Scientist: The target is a glutaredoxin from Bacillota: MKDVVIYTSDGCQYCHAAKDYMDENNVKYTEKNISQDQEARKELMKKGHMGVPVTIIGDEEIVGFDQAKLKEALGL

The starting nanobody, with both chains numbered sequentially, is: QVQLVESGGGSVQAGGSLRLSCAASGRSVSDFDMAWFRQAPGKERENVAVILSDDGSTYYAESVKGRFTISRDNAKNTVYLQMNSLKPEDTAVYYCAADSGYRILHHGGEGVAYWGQGTQVTVSS

Colleague: The structures and outcomes here are a model's predictions, unverified by measurement.

Scientist: The first trial makes Val50→Met and Tyr59→Asn in the binder's CDR2. Both old residues touch target Met50, and Tyr59 also touches target Met45. Is the variant predicted to outperform the start?

Colleague: Yes, and it becomes the incumbent. Binder Met50 reaches both target methionines, while Asn59 hydrogen-bonds to the backbone of target Met45 and His49. Either change could explain the gain.

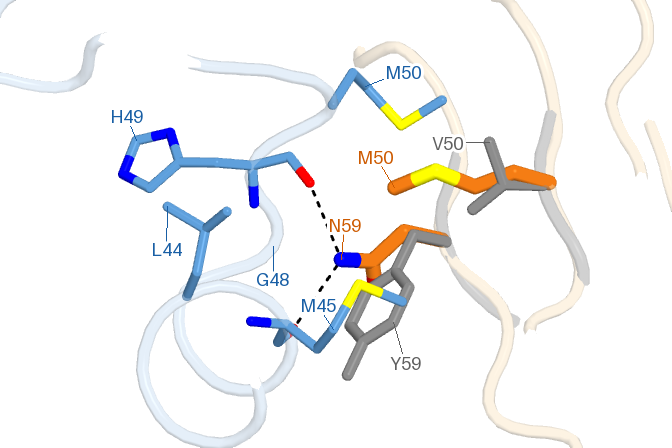
Tyr59→Asn and Val50→Met overlaid near target Met45, His49 and Met50, with old side chains gray, new ones orange and target residues blue. Here and below, any dashes link polar atoms that lie close in one sampled model; some don't hold up in repeat predictions, and the text doesn't count them.

Scientist: How does Asn59→Tyr fare with CDR3's Tyr102→Lys, His106→Leu and His107→Tyr? Besides Asn59's bonds, the old residues contact target Arg41, Ser9 and Tyr14, respectively.

Colleague: Far worse, with no reliable pose predicted. Losing several hydrogen bonds at once may be responsible.

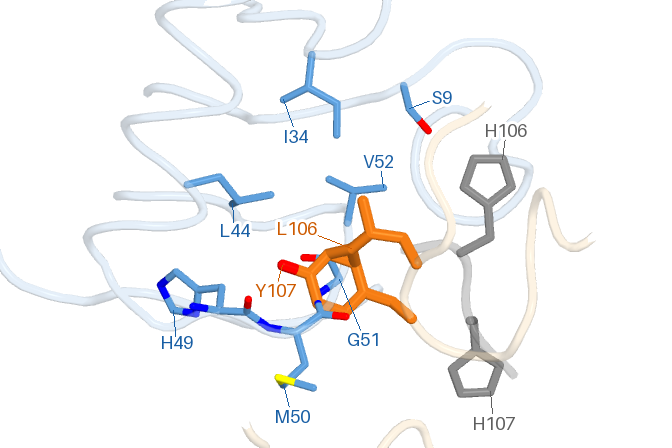
His106→Leu and His107→Tyr on the earlier pose, near target Ser9 and Val52.

Scientist: Do Gly101→Lys and Tyr102→Phe leave binding intact? Gly101 has no stable contact, while Tyr102 touches target Ser35 and hydrogen-bonds to Arg41.

Colleague: Yes, predicted binding improves, and both are kept. Phe102 loses that bond but adds target Ile34, plausibly a good hydrophobic partner. Lys101 only grazes Ser35, though it may contribute.

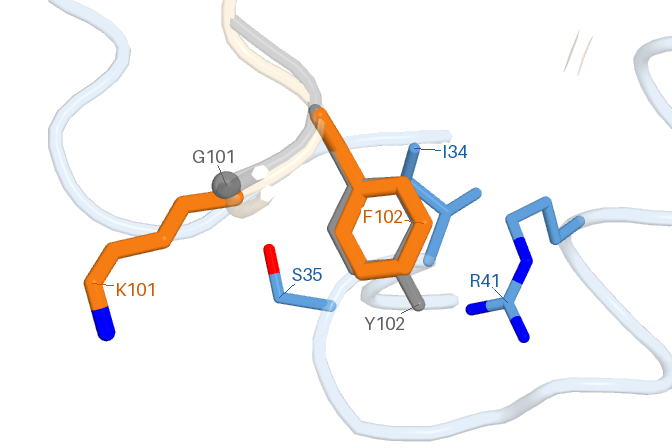
Tyr102→Phe and Gly101→Lys beside target Ile34, Ser35 and Arg41.

Scientist: Do Leu52→Met, Asn59→Gln, Leu105→Trp and His106→Tyr outperform the incumbent? Leu52 and Asn59 meet target Met45, Leu105 sits against target Leu44, Met50 and Gly51, and His106 bonds to target Ser9.

Colleague: No, they are predicted to underperform. Trp105 touches more of the target, but the bonds to target His49 and Ser9 disappear, which may outweigh the extra packing.

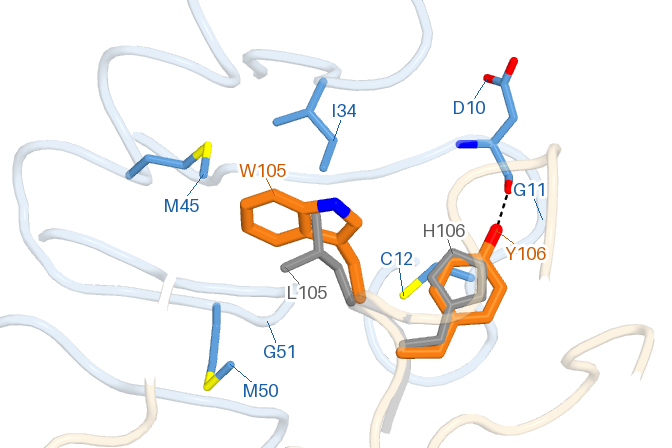
Leu105→Trp and His106→Tyr near target Cys12, Ile34 and Met50.

Scientist: How do Ser57→Gly and Leu105→Phe fare? Ser57 skims target Met45, and Leu105 has a backbone hydrogen bond with target Val52.

Colleague: About equally in the model, so the incumbent stays. Phe105 retains leucine's contacts and adds target Ile34 and Met45, suggesting this hydrophobic patch has room for a ring.

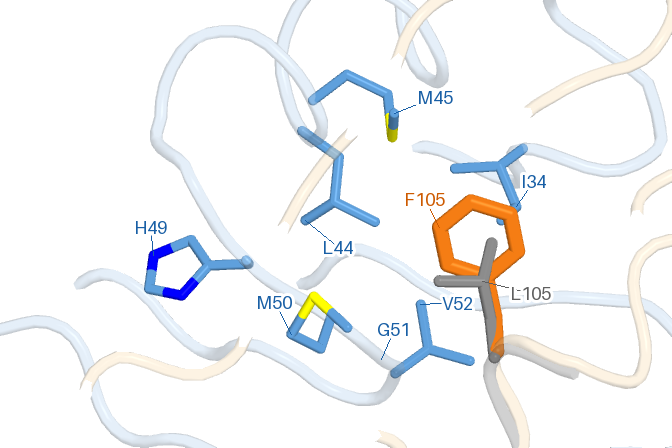
Leu105→Phe among target Ile34, Leu44, Met45 and Met50.

Scientist: Do Ser57→Thr and His107→Tyr leave binding intact? Ser57 is marginal, and His107 rests on target Tyr14.

Colleague: No, predicted binding falls sharply. Thr57 remains peripheral, while Tyr107 spreads onto target Gly51, Val52, Pro53, Val63 and Gly64. Those added contacts don't explain the loss.

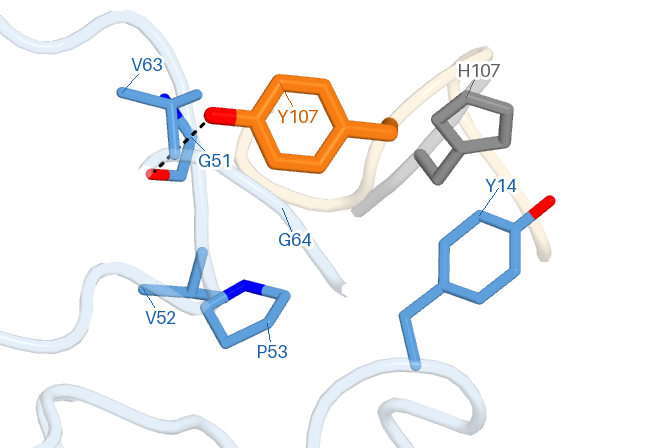
His107→Tyr near target Tyr14, Pro53 and Val63.

Scientist: Do Phe102→Tyr and Leu105→Asn outperform the incumbent? The old residues cover target Ile34 and Leu44, respectively.

Colleague: No, they do far worse, and the model finds no convincing pose. A small polar amide probably suits leucine's greasy site poorly.

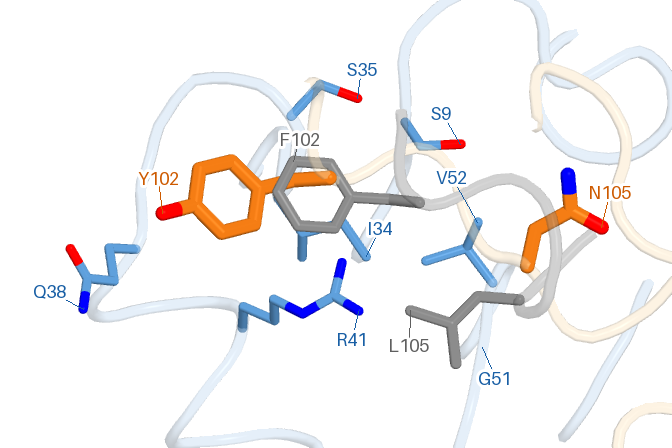
Leu105→Asn and Phe102→Tyr near target Ile34, Arg41 and Val52.

Scientist: How do Asn59→Leu and Leu105→Ile fare? Asn59 bonds to the target's backbone, and Leu105 packs against its Leu44 and Met50.

Colleague: Far worse, by prediction. Leucine's side chain cannot make those hydrogen bonds, and Ile105 loses both packing partners, perhaps because it branches nearer the backbone.

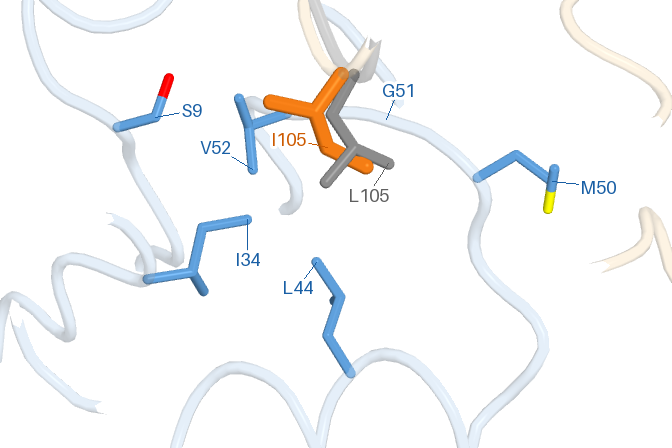
Leu105→Ile near target Ile34, Leu44 and Met50.

Scientist: Do Leu105→Lys and Glu110→Asp leave binding intact? Leu105 fills the hydrophobic patch, and Glu110 hydrogen-bonds to target Gln13.

Colleague: No, the prediction is far poorer, without a dependable pose. Burying lysine's charge is likely costly, and the shorter aspartate may miss Gln13.

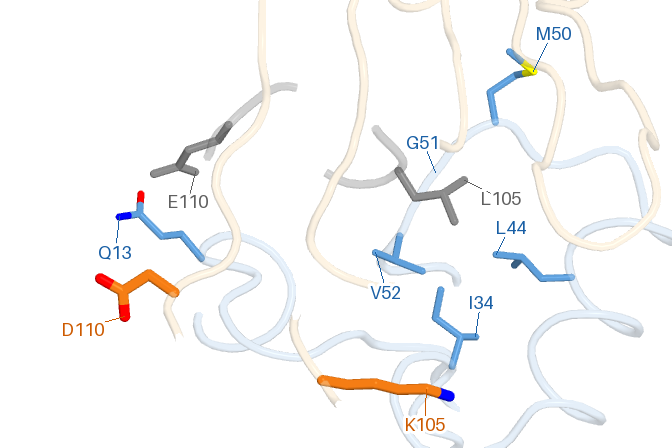
Leu105→Lys and Glu110→Asp on the earlier pose, near target Leu44 and Gln13.

Scientist: Do Leu52→Val and Leu105→Ile outperform the incumbent? These leucines touch target Met45 and Leu44, respectively.

Colleague: No, they are predicted to underperform badly. Binder Val52 still reaches Met45, but Ile105 only brushes target Met50, Gly51 and Val52, losing its backbone bond. Shape seems to matter alongside hydrophobicity.

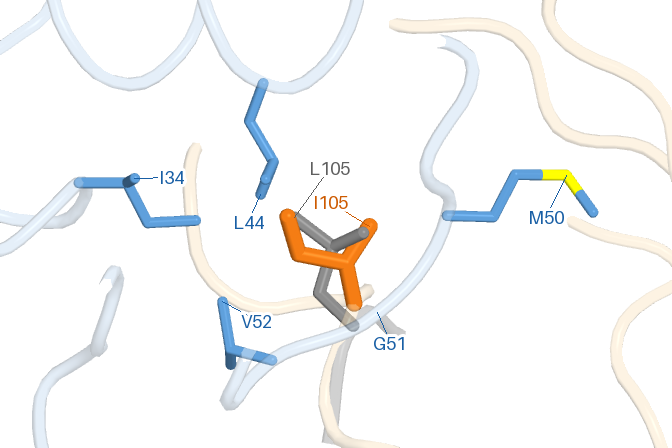
Leu105→Ile near target Met50, Gly51 and Val52.

Scientist: How do Asn59→Tyr and Phe102→Tyr fare? Asn59 bonds to target Met45 and His49, and Phe102 lies against target Ile34, Ser35 and Arg41.

Colleague: Far worse in the model. Tyr59 packs against the target methionines without either backbone bond, a likely cost, and Tyr102 loses Ile34.

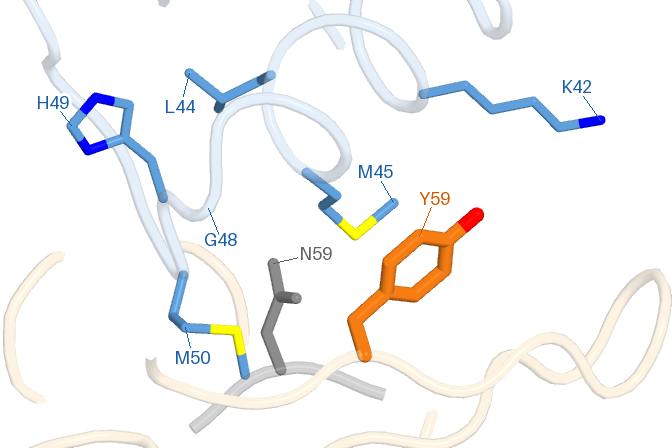
Asn59→Tyr near target Met45, His49 and Met50.

Scientist: Do Asp54→Phe, Asn59→Asp, Phe102→Tyr and His106→Glu leave binding intact? Asp54 forms a salt bridge with target Arg41, Phe102 packs against it, and Asn59 and His106 make their hydrogen bonds.

Colleague: No, predicted binding is severely impaired, with no trustworthy pose. Phenylalanine cannot form a salt bridge, and aspartate cannot donate hydrogen bonds to backbone carbonyls, though no single cause is isolated.

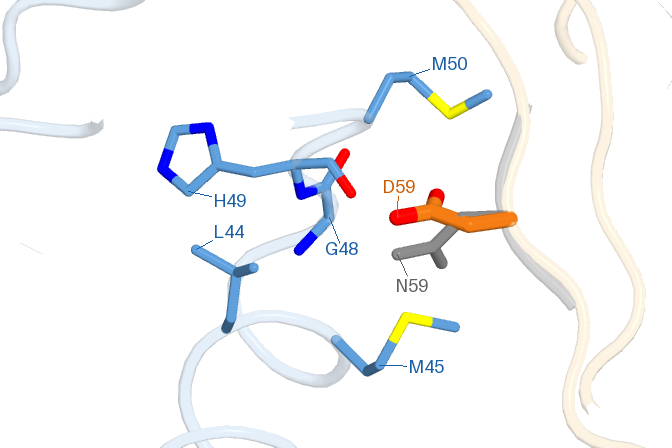
Asn59→Asp on the earlier pose, near target Met45 and His49.

Scientist: Do Asp54→Glu, Thr58→Ala, His107→Arg and Ala113→Asp outperform the incumbent? The first three contact target Arg41, Met45 (faintly) and Tyr14, respectively, while Ala113 has no steady partner.

Colleague: Yes, they are predicted to, and all four carry forward. Glu54 keeps the salt bridge, and Arg107 both packs against and hydrogen-bonds to Tyr14. That new bond may help, but the credit can't be divided. Ala58 and Asp113 contribute little direct contact.

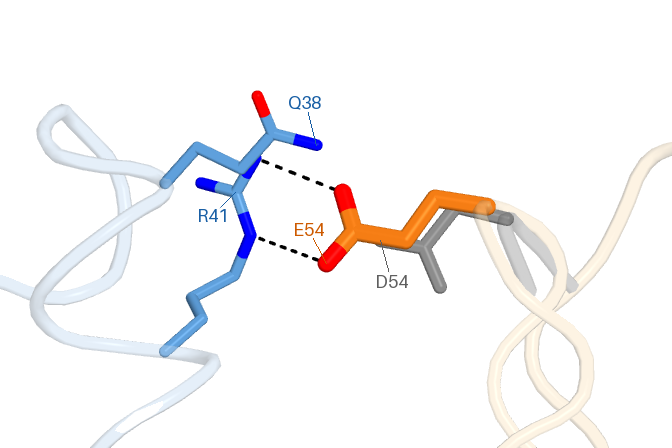
Asp54→Glu beside target Gln38 and Arg41.

Scientist: How do Leu105→Ile and Arg107→Phe fare, given the old contacts with the target's hydrophobic patch and Tyr14?

Colleague: Far worse, as modelled. Ile105 hardly meets the target, and Phe107 leaves Tyr14 for target Val63, probably weakening two anchors together.

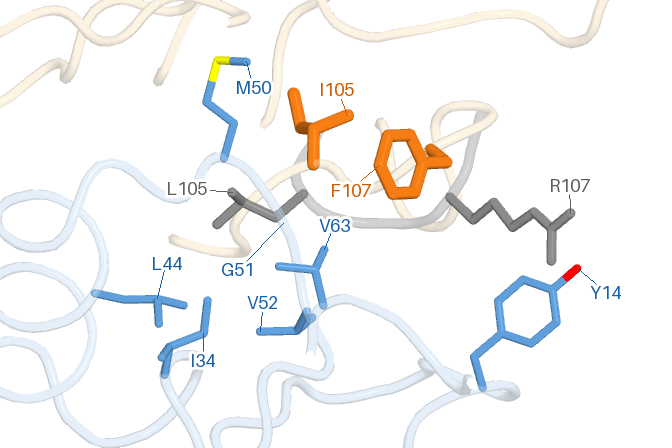
Leu105→Ile and Arg107→Phe near target Tyr14, Met50 and Val63.

Scientist: Do Met50→Phe and Phe102→Tyr leave binding intact? Binder Met50 touches both target methionines, and Phe102 touches target Ile34, Ser35 and Arg41.

Colleague: Yes, predicted binding is essentially unchanged, and the incumbent stays. Both keep those contacts, and Tyr102 bonds to Arg41. This suggests the accompanying mutations drove the earlier losses involving Phe102→Tyr.

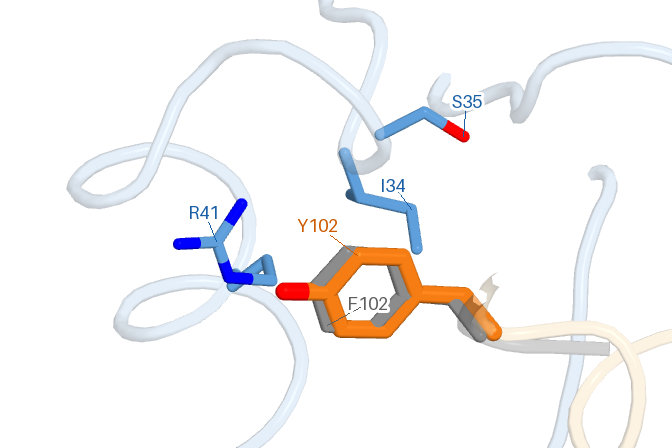
Phe102→Tyr beside target Ile34, Ser35 and Arg41.

Scientist: Do Met50→Val and Glu54→Asp outperform the incumbent? The old residues engage the target's methionines and Arg41, respectively.

Colleague: No, they are predicted to be far worse. Asp54 keeps the salt bridge, but Val50 scarcely reaches the methionines, so lost packing is the likelier cause.

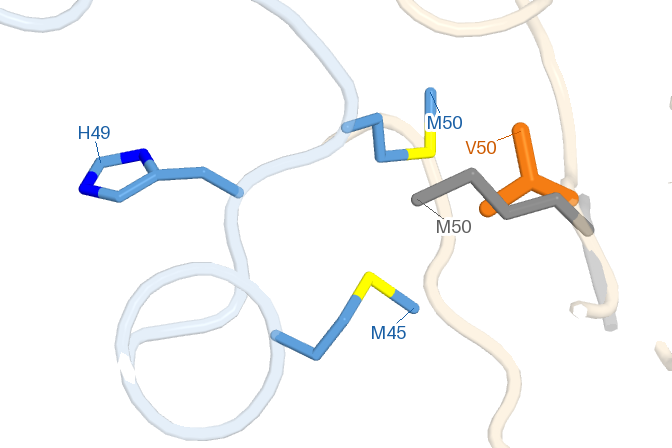
Met50→Val near target Met45, His49 and Met50.

Scientist: Which design is best overall?

Colleague: The one carrying Val50→Met, Asp54→Glu, Thr58→Ala, Tyr59→Asn, Gly101→Lys, Tyr102→Phe, His107→Arg and Ala113→Asp, predicted to bind far better than the start: QVQLVESGGGSVQAGGSLRLSCAASGRSVSDFDMAWFRQAPGKERENVAMILSEDGSANYAESVKGRFTISRDNAKNTVYLQMNSLKPEDTAVYYCAADSKFRILHRGGEGVDYWGQGTQVTVSS

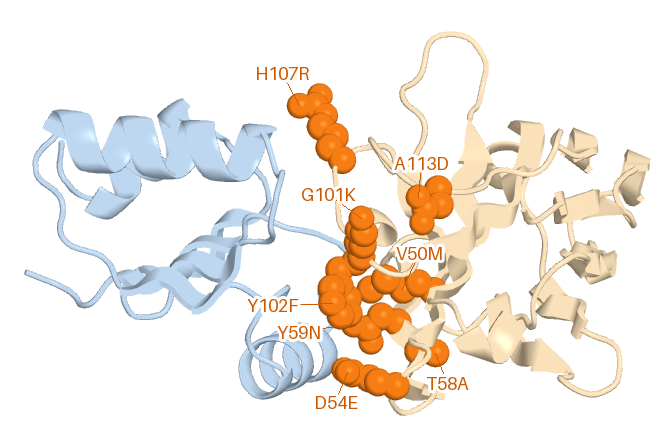
The final complex, with the target pale blue, the binder pale orange and changed side chains as orange spheres.

Scientist: What does this target want from a binder?

Colleague: The predictions favor hydrophobic packing bordered by specific polar contacts. In CDR2, that means methionine or phenylalanine at 50 against the target's methionines, an acid at 54 for its Arg41, and asparagine at 59 for its backbone. In CDR3, they favor phenylalanine or tyrosine at 102, leucine or phenylalanine at 105, histidine at 106 for target Ser9, and arginine at 107 for target Tyr14.

They disfavor valine at 50, replacing Asn59, isoleucine or polar residues at 105, and tyrosine or phenylalanine at 107, although every trial combines mutations, so these preferences are inferred. More contacts alone do not ensure better predicted binding.